User: How can a nanobody grip a surface where arginines and glutamates sit among exposed nonpolar side chains? The target is a bacterial steroid delta-isomerase.

Target sequence: MTAIDPATASALDPATIVQRQLDAYNARDLDALLATYALDARQFAHPATLLASGAADLRARMAQRFAEPNLHARLLQRVVMGNIVIDHEEVTRTFPEGAGRVDMVVIYEVVDGKIQSASAQVSNQRLDAA

Starting nanobody: EVQLVESGGGVVQPGGSLRLSCAASGFTIGLYYLYWYRQAAGIERELIASIDTDGLPRYVDSVKGRFTISRDNSENTMYLQMNSLRAEDTGLYYCAAVSNANLRRPGTKLDYWGQGTLVTVSS

Expert: It has to cover nonpolar surface while giving partners to the polar groups it shields from water. Every structure and binding effect here comes from computation, not measurement. Residues are numbered sequentially along each chain, without an antibody scheme, and all mutations are in the binder.

User: What does D54N do in CDR2?

Expert: It is predicted to weaken binding. D54 forms salt bridges with target R61, R65 and R93, and the mutant has no reliable pose. Asparagine is similar in size but neutral, so this arginine cluster probably needs the negative charge.

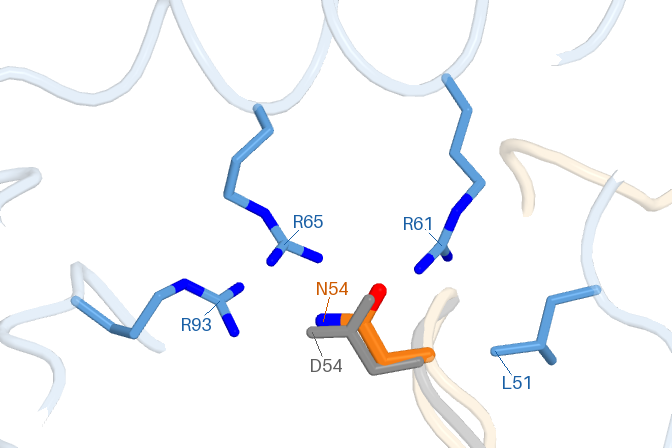
D54N overlaid on the earlier pose, with the old side chain gray, the new one orange, and target L51, R61, R65 and R93 blue. In every panel, a dashed line is a polar contact in that particular model; the text goes by what most predictions agree on, which may be fewer bonds.

User: And T53S/L56F, on either side of it?

Expert: Computed binding goes down. Originally, T53 makes a backbone hydrogen bond to target R61, and L56 rests against target V122 and Q125. The mutant cannot be placed confidently, and the effects of a lost methyl group and an added ring cannot be separated.

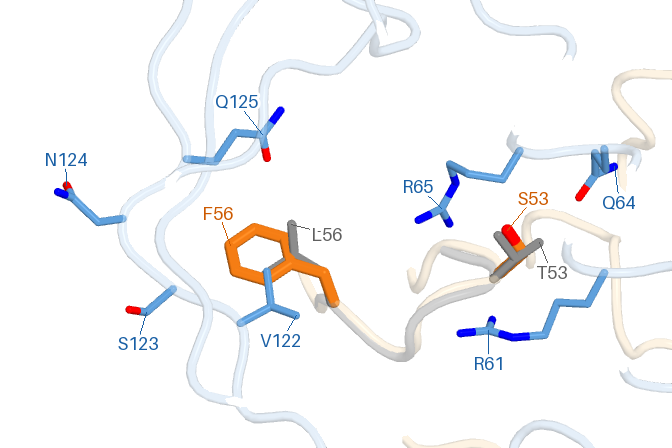
T53S/L56F overlaid on the earlier pose, near target R61, R65, V122 and Q125.

User: What about G55M in the same loop?

Expert: This mutation is predicted to strengthen binding. Glycine only grazes target A45, whereas methionine lies against A45, T49 and L51 on the target's strands. Its flexible, nonpolar side chain probably covers surface that glycine leaves open. G55M enters the working design.

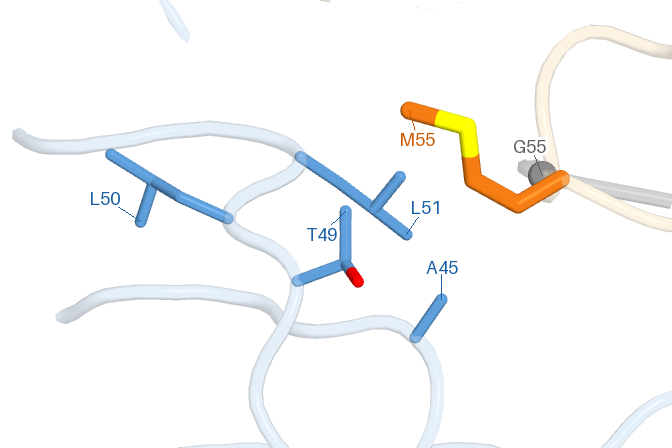
G55M beside target A45, T49 and L51.

User: How does adding Y33R/L110I, in CDR1 and CDR3, turn out?

Expert: Computed binding goes up sharply, and both mutations join the working design. Y33 hydrogen-bonds to target R93 and touches F95 and P96. R33 instead forms a salt bridge with target E68 and a hydrogen bond to the T94 backbone, although it sits near the positive R65. The pose shifts, bringing binder L47 against target P96, binder R58 against target F95, and the binder P57 backbone into a hydrogen bond with target Q125. Position 110 makes no steady contact before or after, so R33 looks the likelier contributor, but neither mutation is tested alone.

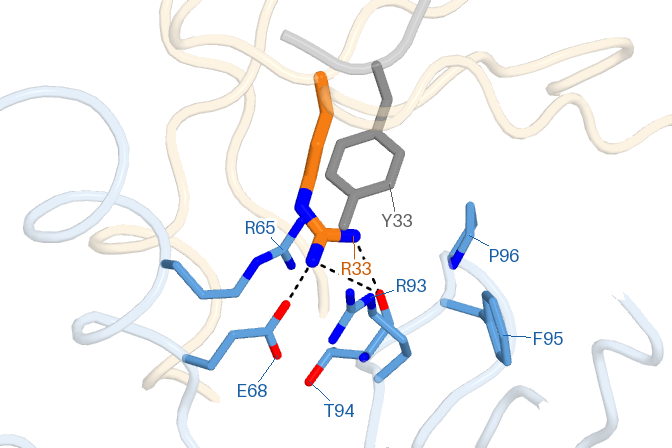
Y33R among target R65, E68, R93, T94, F95 and P96.

User: What happens with S50I/L56F in CDR2?

Expert: This mutant is predicted to bind far worse than the working design. S50 just brushes target P96, and L56 meets target V122 and Q125; no dependable pose emerges once both are enlarged. Crowding is plausible, and both mutants containing L56F lose ground, but each carries another change.

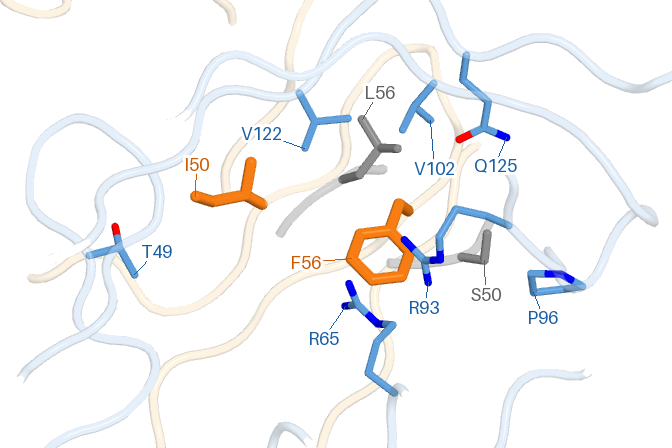
S50I/L56F with target P96, V102, V122 and Q125.

User: And R58Q, further along CDR2?

Expert: It is predicted to be strongly deleterious. R58 pairs with target E97, hydrogen-bonds to Q125 and lies against F95 and Q125. The mutant's pose is uncertain, but shorter, neutral glutamine cannot make that salt bridge, which may explain part of the loss.

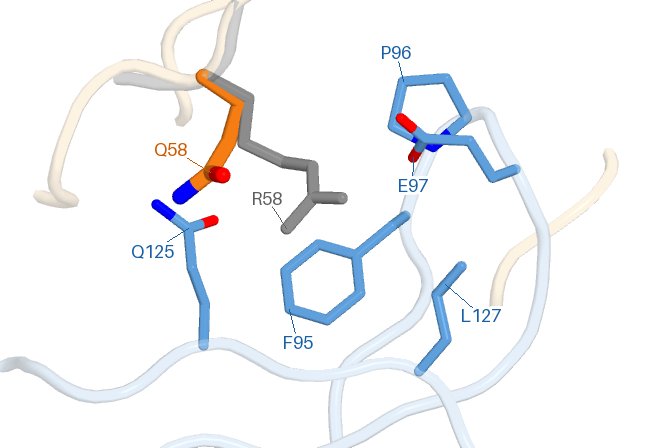
R58Q overlaid on the earlier pose, near target F95, E97 and Q125.

User: What does L31K do in CDR1?

Expert: Computed binding goes down steeply. L31 sits against A60, R61 and Q64 on a target helix, while the lysine mutant has no trustworthy placement. A positive charge probably suits this spot beside an arginine poorly.

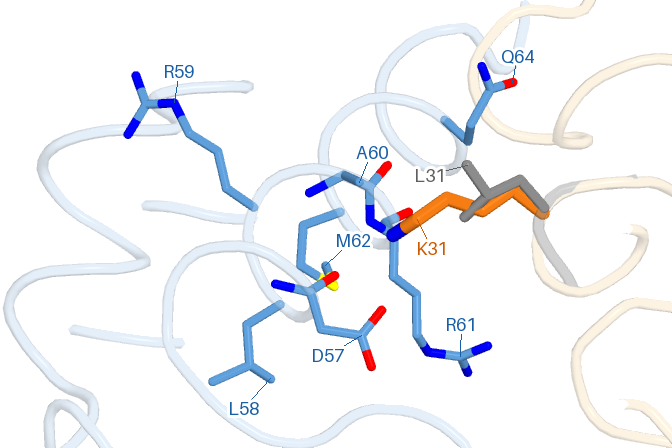
L31K overlaid on the earlier pose, near target D57, A60, R61 and Q64.

User: Suppose tyrosine returns alongside a CDR3 change, in R33Y/N100E?

Expert: The pair is predicted to weaken binding greatly. Y33 touches target P96 but lacks the arginine's links to target E68 and T94. Binder N100 hydrogen-bonds to the backbone of target Q64 and contacts Q64 and A67; glutamate keeps only the Q64 packing and adds a salt bridge to target R65. Binder L47 and P57 also lose their contacts. The new charge pair apparently cannot compensate, though either mutation could be responsible.

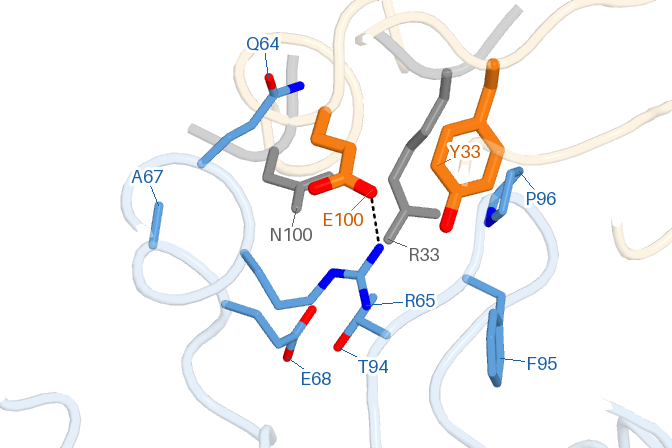
R33Y/N100E with target Q64, R65, A67, E68, T94 and P96.

User: How does L31R fare?

Expert: It is predicted to bind much worse. Arginine reaches target D57 for a salt bridge and still touches Q64, but gives up leucine's contacts with A60 and R61. The pose shifts, separating binder M55 from target T49 and binder L103 from target T94. Together with L31K, this suggests that nonpolar fit matters more here than charge pairing.

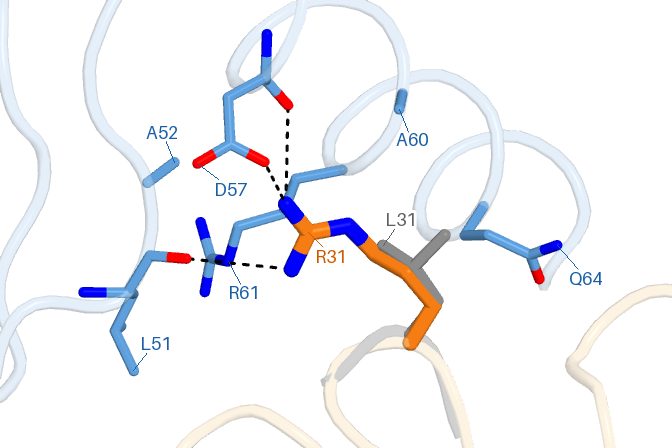
L31R beside target D57, A60, R61 and Q64.

User: What about N100I?

Expert: A large drop in computed binding follows. Isoleucine lies against target Q64 and R65, losing the A67 contact and the hydrogen bond to the Q64 backbone, which its side chain cannot make. Elsewhere, binder D52 gains a salt bridge to target R93, but binder R33 loses its own to target E68. Asparagine may therefore help position the surrounding interface.

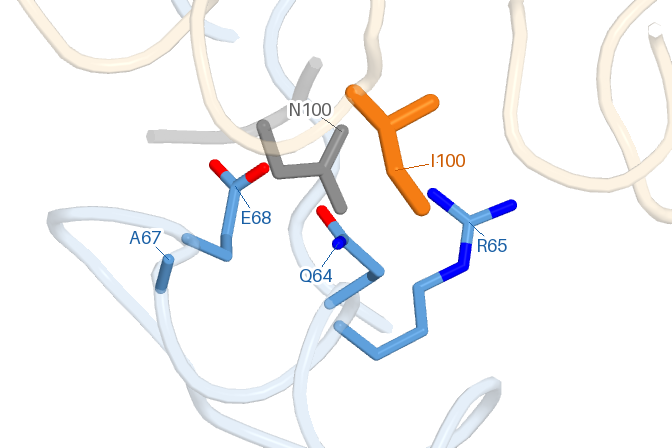
N100I beside target Q64, R65, A67 and E68.

User: And T53Y in CDR2?

Expert: This is predicted to be highly deleterious. The backbone hydrogen bond to target R61 survives, but threonine's hydrogen bond to target R65 gives way to packing against Q64 and R65. A compact hydroxyl side chain seems to fit this helix better than a bulky ring.

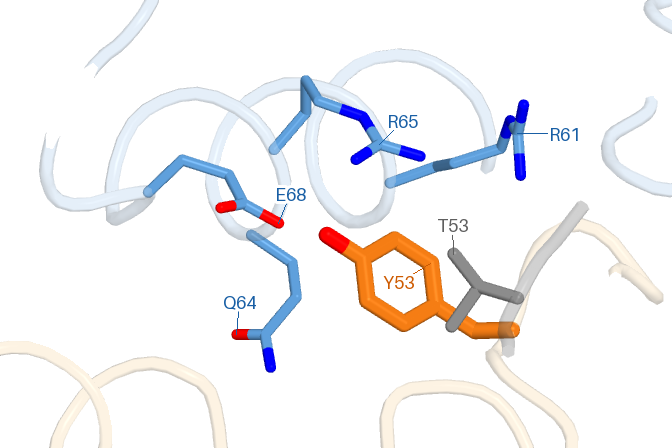
T53Y beside target R61, Q64, R65 and E68.

User: What comes of Y35R/L103N, in CDR1 and CDR3?

Expert: Computed binding falls a long way. Y35 rests on target P96, and L103 on target P69 and T94; the mutant yields no convincing pose. Proline rings offer nonpolar surface that probably suits the original side chains better, though the two effects cannot be told apart.

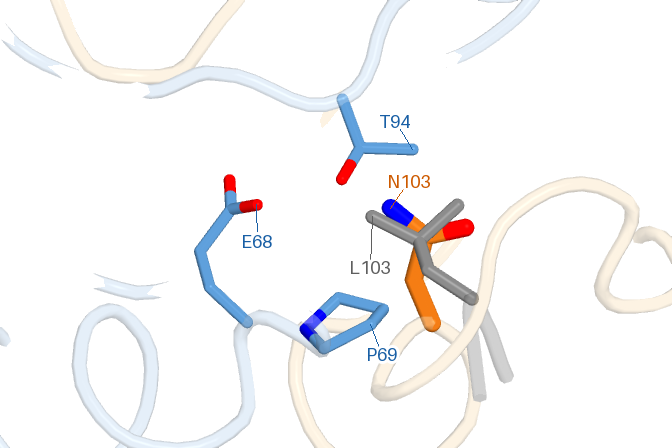
L103N overlaid on the earlier pose, near target E68, P69 and T94.

User: How about S50T/R58K?

Expert: The mutant is predicted to bind worse. T50 loses serine's faint contact with target P96. K58 retains the salt bridge to target E97 and the packing against Q125, but lacks the F95 contact and the Q125 hydrogen bond. Arginine's broad guanidinium group may offer more than charge, although S50T could also contribute.

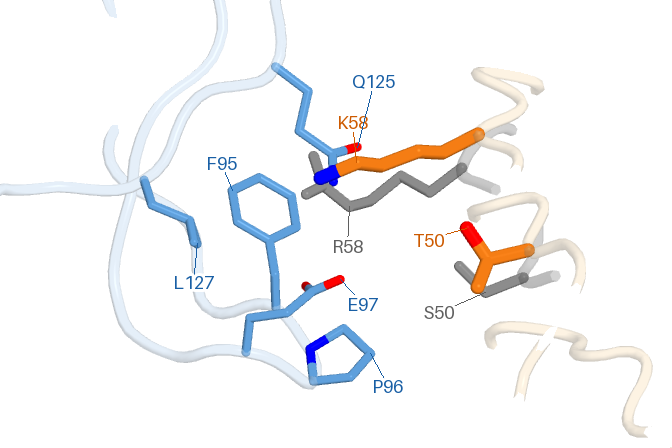
S50T/R58K with target F95, P96, E97 and Q125.

User: And L56I/S99N, in CDR2 and CDR3?

Expert: Together they are predicted to weaken binding substantially. Isoleucine keeps leucine's contacts with target V122 and Q125, and N99 hydrogen-bonds to target Q64, which serine hardly reaches. These local contacts do not explain the loss. It may arise elsewhere, as binder R58, N100 and L103 lose packing against target Q125, A67 and P69, respectively.

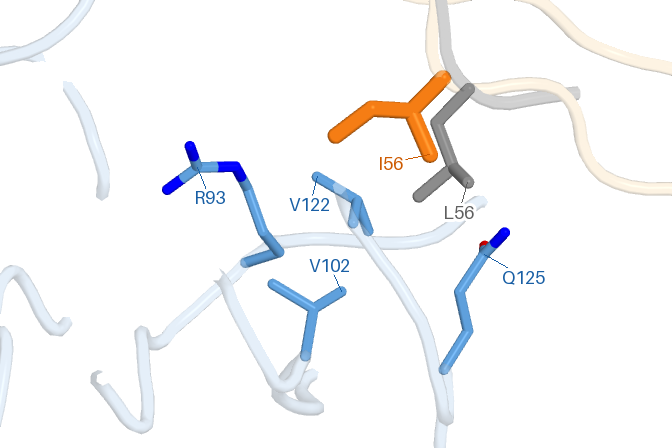
L56I among target R93, V102, V122 and Q125.

User: What does N100Y do?

Expert: Computed binding goes down. Tyrosine contacts target Q64 and R65 and hydrogen-bonds to R65, but loses the Q64 backbone bond and the A67 contact. Its new hydrogen bond may be why it costs less than isoleucine does.

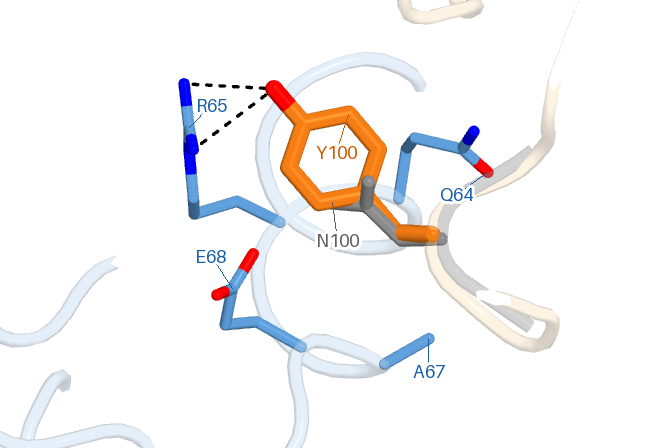
N100Y beside target Q64, R65, A67 and E68.

User: What about L31S/R104Y, in CDR1 and CDR3?

Expert: This combination is predicted to bind far worse. R104 sits near the like charge of target R28, whereas tyrosine settles against target A67, E68 and P69. That looks helpful, but S31 keeps only target Q64, losing A60 and R61. A penalty at position 31 would fit the other mutants there, while R104Y alone remains untested.

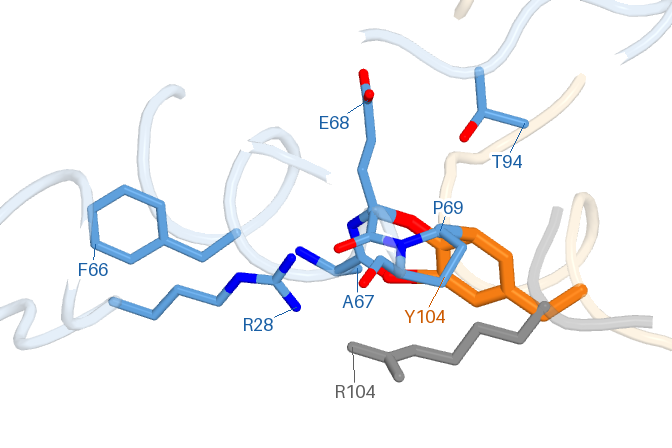
R104Y with target R28, A67, E68 and P69.

User: Which design comes out best overall?

Expert: The working design carrying Y33R/G55M/L110I, which is predicted to bind far better than the start. Confidence in its modelled interface is moderate.

Final sequence: EVQLVESGGGVVQPGGSLRLSCAASGFTIGLYRLYWYRQAAGIERELIASIDTDMLPRYVDSVKGRFTISRDNSENTMYLQMNSLRAEDTGLYYCAAVSNANLRRPGTKIDYWGQGTLVTVSS

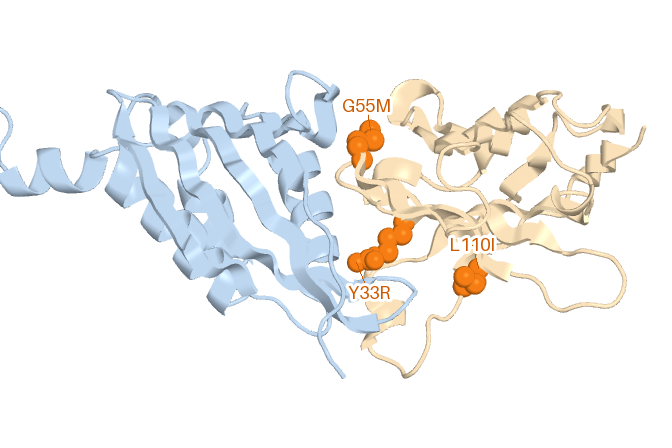
The final complex, with the target pale blue, the binder pale orange, and the Y33R/G55M/L110I side chains as orange spheres.

User: So what does this target want from a binder?

Expert: The predictions favor charges matched to their surroundings: an acid at binder position 54 for target R61, R65 and R93, and arginine at 58 for target E97, F95 and Q125. Arginine at 33, facing target E68, is also favored, though it arrives together with I110.

They favor nonpolar packing from binder L31 on the helix and M55 on the strands, along with compact hydrogen-bonding side chains at T53 and N100. Binder Y35, L47, L56 and L103 add further packing, but their individual importance is unresolved.

The changes to avoid, by these predictions, are neutralizing binder position 54 or 58, placing a positive charge at 31, putting a large ring at 53, and replacing asparagine at 100 with a side chain that loses its bond to the target backbone. A new salt bridge or hydrogen bond often fails to improve computed binding when existing contacts are lost with it.